The target is pyrroline-5-carboxylate reductase from Campylobacterales, an enzyme of proline biosynthesis. Its site combines an exposed β-strand with neighboring helices that carry both hydrophobic and acidic side chains.

Target sequence, possibly a single domain: MPNLAASVGASMTTLTGDENYKAEAQELLGAIGKTRWLSSEKEIDIATGLAGSGPAYLSLIAEALTDGAVKQGLKRDDAMAIMRGLFGGFGELIQDIHPALLKDGVMSPGGTTAAGYGALEDGNVRSSCMSAIEKAYKRATEL

Starting 65-residue minibinder: MTVEEKVAELRRLMRENDTSNSENMLAIAQLAISFLREVASDRGVVADIHLVPQGNLMHIGIRIR

Predicted complex (target, then binder):
């Protein structure tokens, strides 16, 4: 069931250092979640900005999309339920589908997706996300 | 305990506990960290561990020196 399955293996562990211990460390932490061995401590700091802070960035997007639907006339309870279903389904899809292919697969010529996506591009969402990662990384190096 | 026994214990705890509960997930993550520190100590190295809990989601940064 999605909510039970979604709880299992929720941790993301990023590791670096002495590669003699890589297999044992990944085996231990792999028992409780996903692991990723990175090449440097700099990469750990970058990963912290992505994985550690990412839920906040995604919460902003979830709230903004919900607000957008309400502005167009959906009741907030309905918009929230739809948004939660969207995020759950997206989490499953992105495991096996490259984001660019997922986007292209839902974008028909002159359709509603193309119109909405274009508005996001006009709003510089890509550069804002890249800047968020950069600023989180720079802050991590100061601590 | 051997590494294999430690892994089996963590997997058992993940199966037998409600890991959507943030207290359960934190306790299991802390045990995994403790096991890693034991393995590192047996090898004479240090694992610097940075745990960022977010409810039942965890980001764990580990530097083995």
């Amino acid at each position: 069931m999605p909510n039970l399955a979604a709880s299992v293996g929720a941790s993301m562990t990023t590791l670096t250092g002495d590669e003699n211990y890589k297999a044992e460390a990944q085996e231990l932490l792999g028992a409780i979640g996903k692991t990723r061995w990175l090449s440097s401590e700099k990469e750990i700091d970058i990963a912290t900005g992505l994985a550690g802070s990412g839920p906040a960035y995604l919460s902003l997007i979830a709230e903004a999309l919900t607000d957008g639907a309400v502005k167009q006339g959906l009741k907030r309870d309905d918009a929230m339920a739809i948004m939660r279903g969207l995020f759950g389904g997206f989490g499953e899809l992105i495991q096996d589908i490259h984001p660019a292919l997922l986007k292209d697969g839902v974008m028909s010529p002159g359709g509603t997706t193309a119109a909405g996506y274009g508005a996001l591009e006009d709003g510089n969402v890509r550069s804002s996300c890249m800047s968020a990662i950069e600023k989180a990384y720079k802050r991590a190096t100061e601590l | 305990m051997t590494v294999e026994e430690k892994v089996a214990e963590l997997r058992r705890l993940m199966r037998e506990n409600d890991t959507s509960n943030s207290e359960n997930m934190l306790a299991i993550a802390q045990l995994a960290i403790s096991f890693l520190r034991e393995v590192a100590s047996d090898r004479g190295v240090v694992a610097d561990i940075h745990l960022v809990p977010q409810g039942n989601l965890m980001h764990i940064g580990i530097r083995i020196r």

The binder's second strand pairs with the target's strand around Met12 to Thr16, while its two helices cover target Leu28, Ala31 and Ile32. All structures here are computed, and each mutation's effect on binding is judged by a model's score for the interface, with nothing measured. Mutations always refer to the binder.

## Round 1

Problem: Binder Leu10 packs against target Leu28, Ala31 and Ile32, Thr19 grazes target Val8, and Ile60 pairs with the target's strand. What does L10F/T19A/I60K do?

Solution: Predicted affinity falls sharply, and no reliable pose emerges. A ring may crowd the helical patch, or lysine may suit the packed strand poorly.

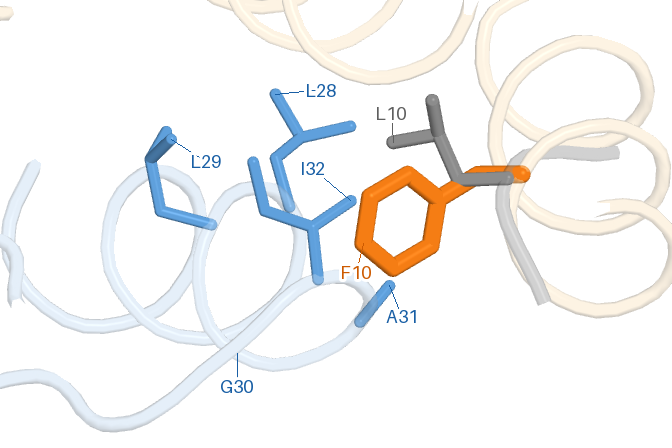
L10F near target Leu28, Ala31 and Ile32, overlaid on the earlier pose, with the old side chain gray, the new orange and the target blue. Only one of the repeated predictions is pictured each time, with dashes for its possible hydrogen bonds; the text follows the consensus of the predictions, so the two can differ.

## Round 2

Problem: Binder Thr19 lies at the interface's edge, while Arg43 rests on target Tyr21 and forms a salt bridge with Glu24. How does T19P/R43K fare?

Solution: It ranks worse. Lys43 keeps both contacts, but Pro19 makes no lasting one, and binder Met25 moves from target Ile32 to Val8. Proline may distort the loop.

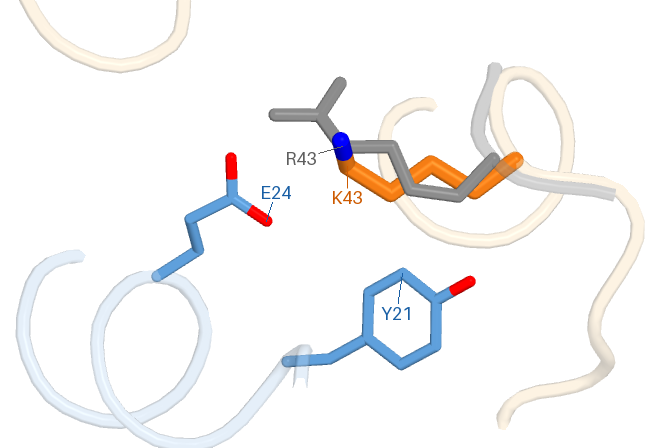
R43K beside target Tyr21 and Glu24.

## Round 3

Problem: Consider L10Y/V39L/Q54H/R65M. Binder Leu10 covers the helical patch, Val39 skims target Glu24 and Leu28, Gln54 meets target Pro55, and Arg65 pairs with target Glu41. What follows?

Solution: The variant is inferior by the score, and its pose shifts. Leu39 reaches target Leu28 and His54 hydrogen-bonds to target Asp45, but Tyr10 retains only target Ile32 and Met65 loses the salt bridge. The losses apparently outweigh the gains.

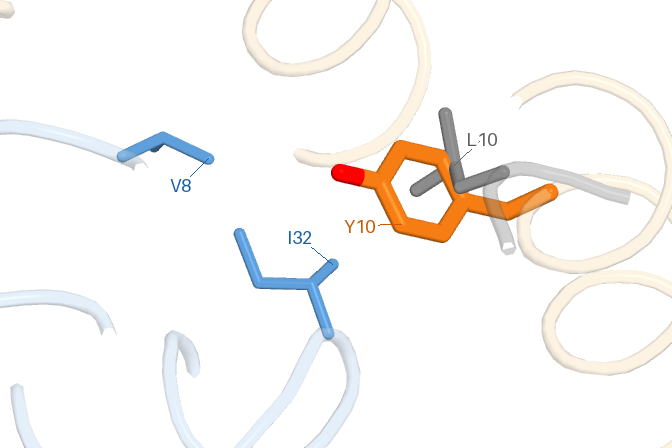
L10Y with target Val8 and Ile32, the old binder overlaid on the new pose.

## Round 4

Problem: Binder Val7 touches target Glu27 and Leu28, and Arg11 touches target Ala31. Does V7A/R11K matter?

Solution: The ranking hardly moves. Ala7 keeps only Glu27, and Lys11 still meets Ala31. Binder Val3 now reaches Glu27 and Leu28, perhaps compensating for the smaller side chain.

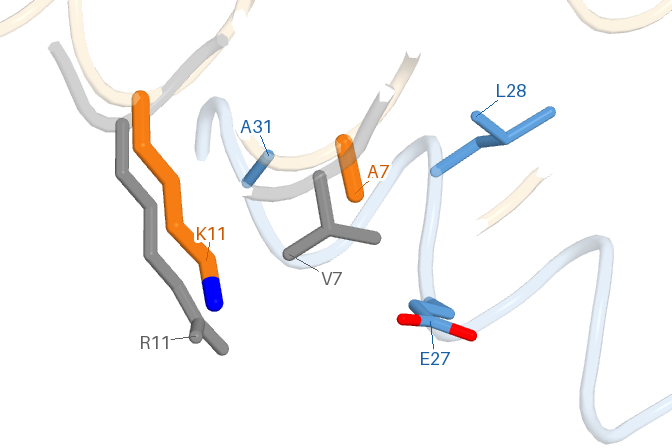
V7A/R11K facing target Glu27, Leu28 and Ala31.

## Round 5

Problem: Binder Leu36 contacts target Ala25, Leu28 and Leu29, Leu57 brushes target Ala10, and Ile62 lies against target Thr13, Leu15 and Leu29. What of L36I/L57S/I62Y?

Solution: The calculation strongly disfavors it and finds no trustworthy pose. Positions 36 and 62 both meet Leu29, so altered branching and a large polar ring may disrupt one shared hydrophobic cluster.

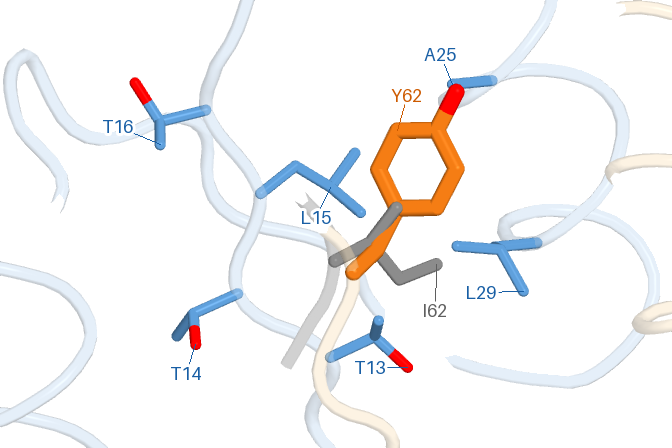
I62Y among target Thr13, Leu15 and Leu29.

## Round 6

Problem: Binder Ile64 makes backbone hydrogen bonds to target Thr16 and Asp18 and packs against Tyr21 and Trp37; Arg65 pairs with target Glu41. How does I64S/R65H compare?

Solution: Predicted affinity falls. The pose moves, Ser64 touches only Asp18, and His65 has no stable partner. Losing aromatic packing and a salt bridge together probably loosens this end of the strand.

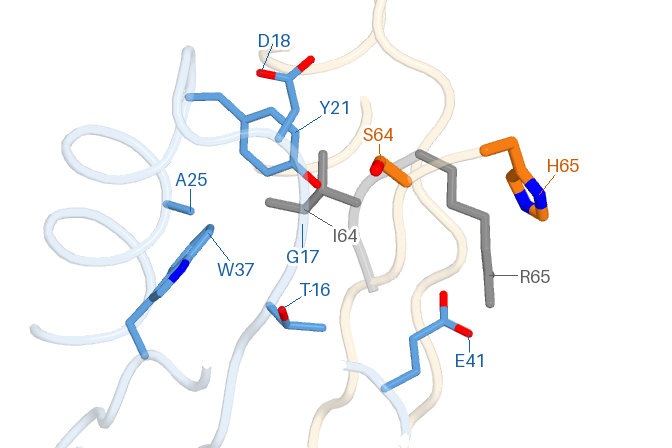
I64S/R65H near target Asp18, Tyr21, Trp37 and Glu41.

## Round 7

Problem: Binder Arg43 meets target Tyr21 and Glu24, while Arg63 contacts target Glu41 and Ile44 and forms a salt bridge with Asp45. Where does R43Y/R63A rank?

Solution: It ranks better and becomes the best design so far. Tyr43 packs against both former partners and hydrogen-bonds to Glu24, while Ala63 keeps only Glu41. Binder Thr19 gains hydrogen bonds to target Gly9. These new contacts may offset the lost salt bridges.

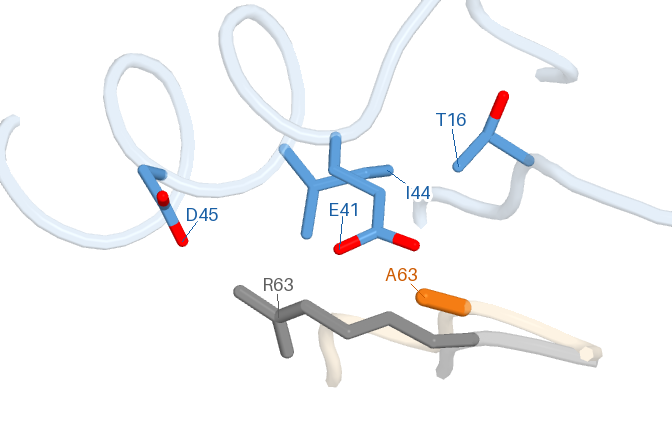
R63A beside target Glu41, Ile44 and Asp45.

## Round 8

Problem: Binder Lys6 and Leu10 share target Leu28, Ile64 meets target Tyr21, and Arg65 pairs with target Glu41. What happens with K6T/L10F/I64W/R65L?

Solution: It is far inferior by the score, with no dependable pose. Two bulky rings enter packed positions and a salt bridge becomes impossible; any of these could contribute.

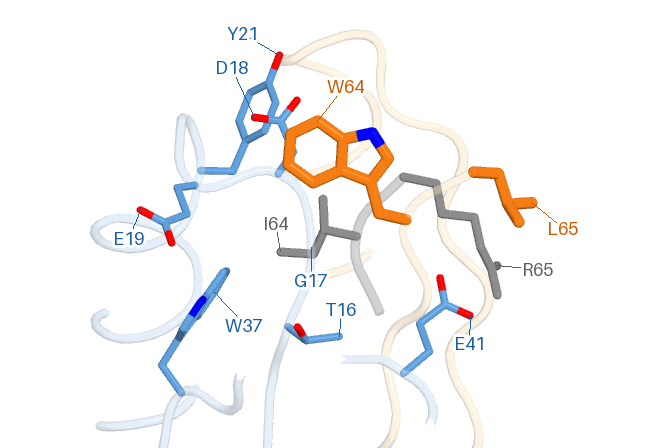
I64W/R65L near target Tyr21, Trp37 and Glu41, overlaid on the earlier pose.

## Round 9

Problem: Binder Ala32 touches target Ile32, Leu57 target Ala10, Ile62 target Leu15 and Leu29, and Ala63 target Glu41. What does A32E/L57E/I62D/A63V do?

Solution: Predicted affinity drops steeply, and the model cannot place the binder with confidence. Three carboxylates replace nonpolar side chains, and burying them without partners is probably costly.

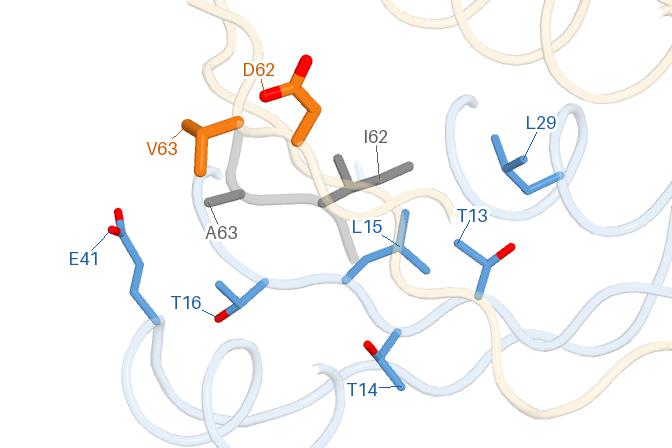
I62D/A63V near target Leu15, Leu29 and Glu41, overlaid on the earlier pose.

## Round 10

Problem: Binder Leu10 sits on the helical patch, and Asn56 touches target Gly9 and makes a backbone hydrogen bond with Ala10. How does L10F/N56D fare?

Solution: It ranks much worse and lacks a credible pose. All three variants carrying Phe10 behave this way, which suggests crowding, although L10F is never tested alone.

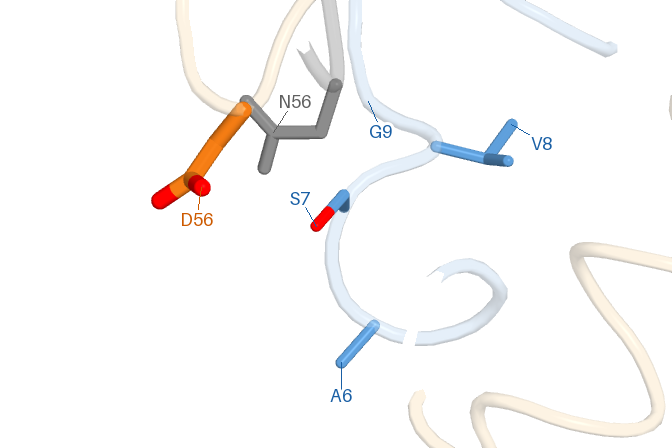
N56D beside target Ser7, Val8 and Gly9.

## Round 11

Problem: Binder Val7 contacts target Glu27 and Leu28, and Ala63 contacts target Glu41. What is the effect of V7A/A63R?

Solution: The calculation disfavors it, although Arg63 regains target Ile44 and Asp45. Binder Ala7 and Lys6 lose Leu28, Thr19 loses its hydrogen bonds to target Gly9, and binder Glu4 approaches the like-charged Glu27. These changes may cancel the salt bridge's benefit.

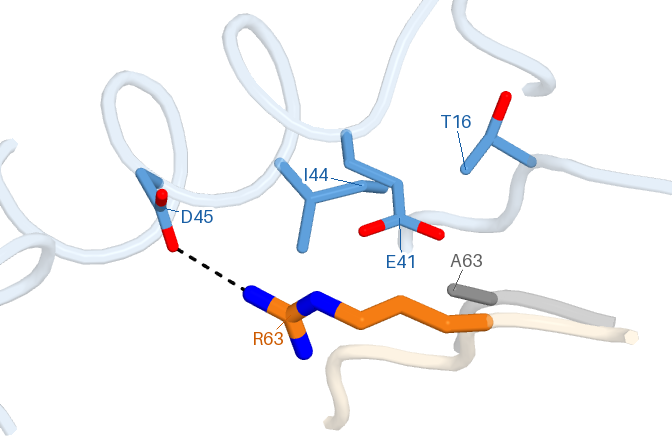
A63R with target Glu41, Ile44 and Asp45.

## Round 12

Problem: Binder Ile28 grazes target Ile32, Asn56 meets target Gly9 and Ala10, and Ile64 rests on target Tyr21. What follows from I28A/N56G/I64A?

Solution: Predicted affinity falls a long way, leaving the pose uncertain. All three side chains shrink, and Ala64, like serine earlier, is probably too small to cover Tyr21.

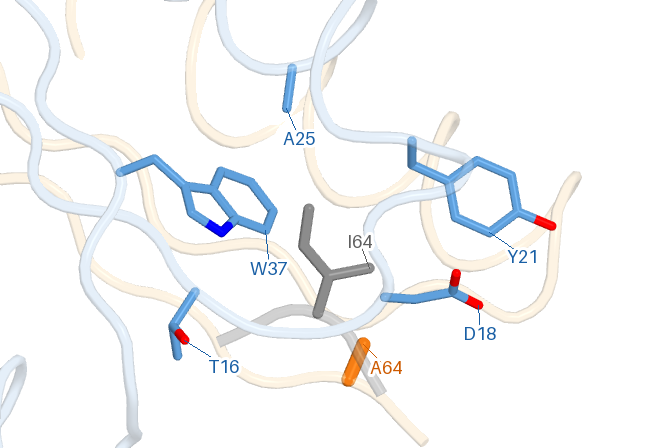
I64A near target Tyr21 and Trp37, overlaid on the earlier pose.

## Round 13

Problem: Binder Val7 touches target Glu27 and Leu28, Tyr43 engages target Tyr21 and Glu24, and Gly44 has no regular partner. How does V7A/Y43R/G44E compare?

Solution: It is far superior by the score and is carried forward. Arg43 keeps Tyr21 and forms a new salt bridge with target Asp18. Ala7 keeps Glu27, while binder Phe35 and Val39 gain Leu28 and Tyr21, respectively. Glu44 stays off the target but might reshape the loop; no single mutation can be credited.

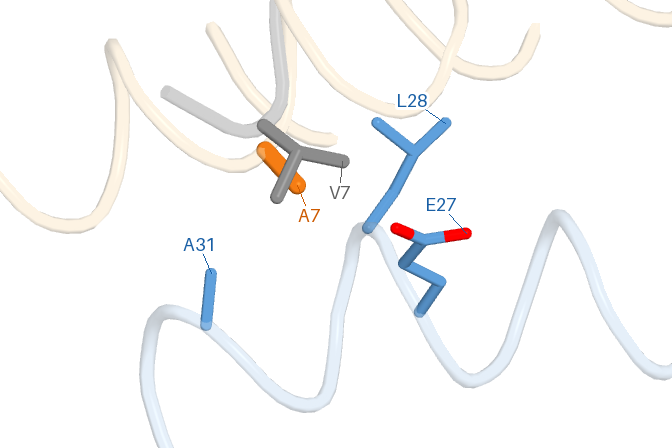
V7A facing target Glu27, Leu28 and Ala31.

## Round 14

Problem: Binder Arg11 touches target Ala31 and Ala63 touches target Glu41, while Ser22 and Leu51 make no sustained contact. What of R11K/S22G/L51R/A63R?

Solution: Predicted affinity rises, making this the best design so far. Lys11 keeps Ala31, and Gly22 and Arg51 remain unengaged. Arg63 packs against target Ile44 and forms salt bridges with both Glu41 and Asp45. That pairing may help, but round 11 suggests that its value depends on the other residues present.

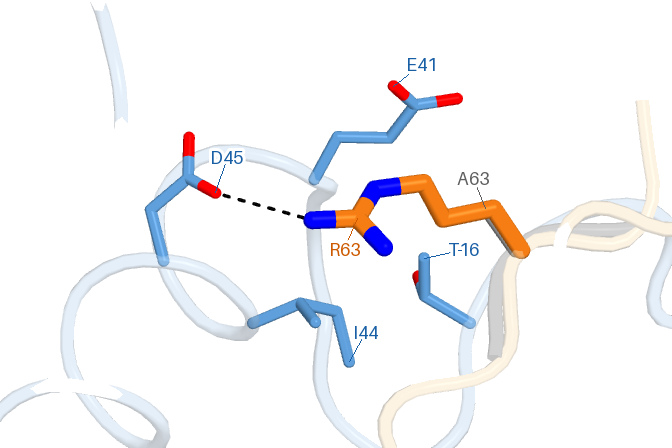
A63R beside target Glu41, Ile44 and Asp45.

## Round 15

Problem: Binder Ala7 touches target Glu27 and Ala40 target Tyr21; Ala29 brushes target Ile32, and Asn56 target Ser7 and Ala10. What does A7N/A29I/A40R/N56F do?

Solution: It ranks far worse. Asn7 hydrogen-bonds to Glu27's backbone, Ile29 reaches Ile32 and Arg40 keeps Tyr21, but Phe56 finds no partner. Binder Ile28 and Val39 lose packing, and Met58 loses a backbone bond to Ala10. The larger side chains may displace their neighbors.

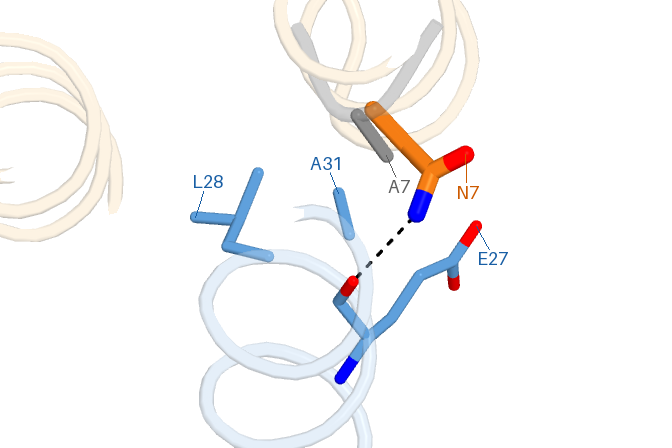
A7N with target Glu27, Leu28 and Ala31.

## Round 16

Problem: Neither binder Gln30 nor Ser41 consistently touches the target. Does Q30E/S41P change the ranking?

Solution: The score is essentially unchanged, so the best design so far stays. Both new residues remain off the target, which probably explains the tolerance, though binder Val39 loses target Tyr21.

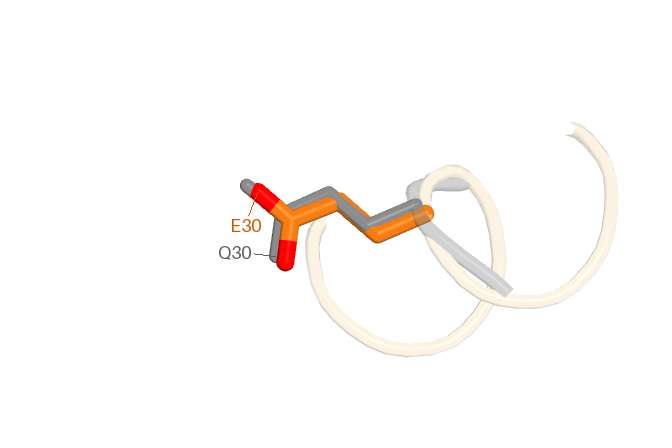
Q30E, with no target residue close enough to draw.

## Round 17

Problem: Consider R43K/V52P/H59Q/G61A. Binder Arg43 meets target Asp18 and Tyr21, Val52 touches target Pro55, and Gly61 skims target Thr14 and Ile44. His59 packs against target Met12, Ala47, Thr48 and Ala51 and hydrogen-bonds to Thr14. What results?

Solution: The variant is disfavored by the calculation. Lys43 preserves its salt bridge and Ala61 adds little, but Pro52 loses Pro55 and Gln59 keeps only Met12 and Ala51. Glutamine may fill this pocket less well than histidine's ring.

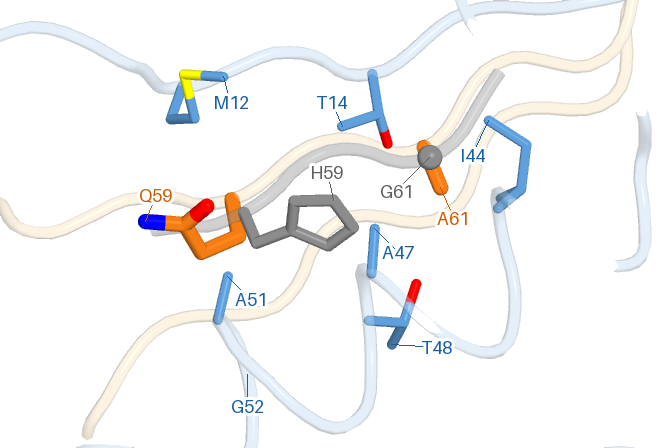
H59Q/G61A among target Met12, Thr14, Ile44, Thr48 and Ala51.

## Round 18

Problem: Binder Met25 touches target Ile32, and Arg43 engages target Asp18 and Tyr21. How does M25F/R43A fare?

Solution: Predicted affinity holds about level, and the mutations are not kept. Ala43 loses the salt bridge and only grazes Tyr21, while Phe25 moves to target Gly9 and Ser11. Either the new packing compensates, or the salt bridge contributes little.

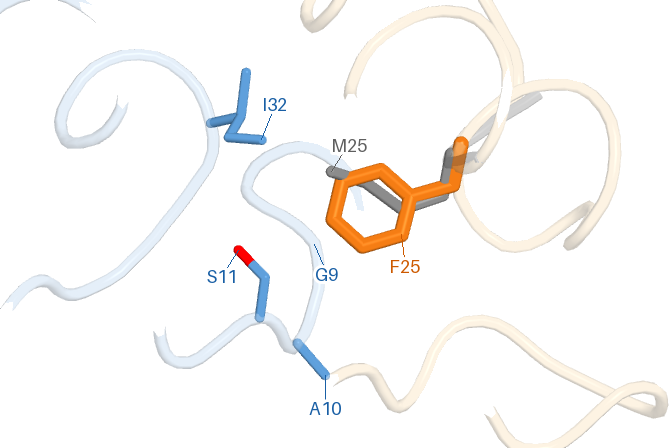
M25F near target Gly9, Ser11 and Ile32.

## What the target wants

The best design overall comes from round 14. It carries V7A/R11K/S22G/G44E/L51R, has a confidently predicted interface, and ranks far better than the start.

Final sequence: MTVEEKAAELKRLMRENDTSNGENMLAIAQLAISFLREVASDREVVADIHRVPQGNLMHIGIRIR

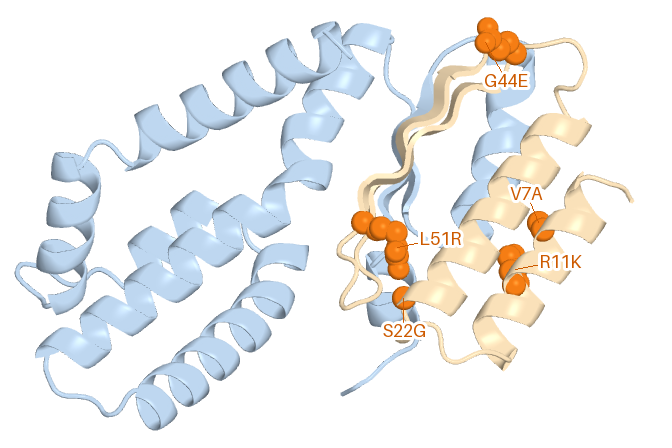
The final complex, with the target pale blue, the binder pale orange and side chains that differ from the start as orange spheres.

The predictions favor an intact pairing between binder residues 58 to 64 and the target's strand. Along it, they favor isoleucine at 60, 62 and 64, against target Thr13, Leu15, Leu29, Tyr21 and Trp37, and histidine at 59 beside target Met12 and Thr48. On the binder's helices, Leu10, Ala32 and Leu36 supply compact nonpolar cover for target Leu28 and Ile32, and alanine suffices at 7.

Around this core, binder Arg63 and Arg65 complement target Glu41 and Asp45, and Arg43 complements target Asp18. Arginine at 43 and 63 appears negotiable, since some variants without it rank as well or better.

The calculations argue against bulky rings at binder positions 10, 62 and 64, charges at 32, 60 and 62, small side chains at 64, and replacing Asn56 or Arg65. Because every round combines mutations, these preferences are inferred from patterns and none is isolated.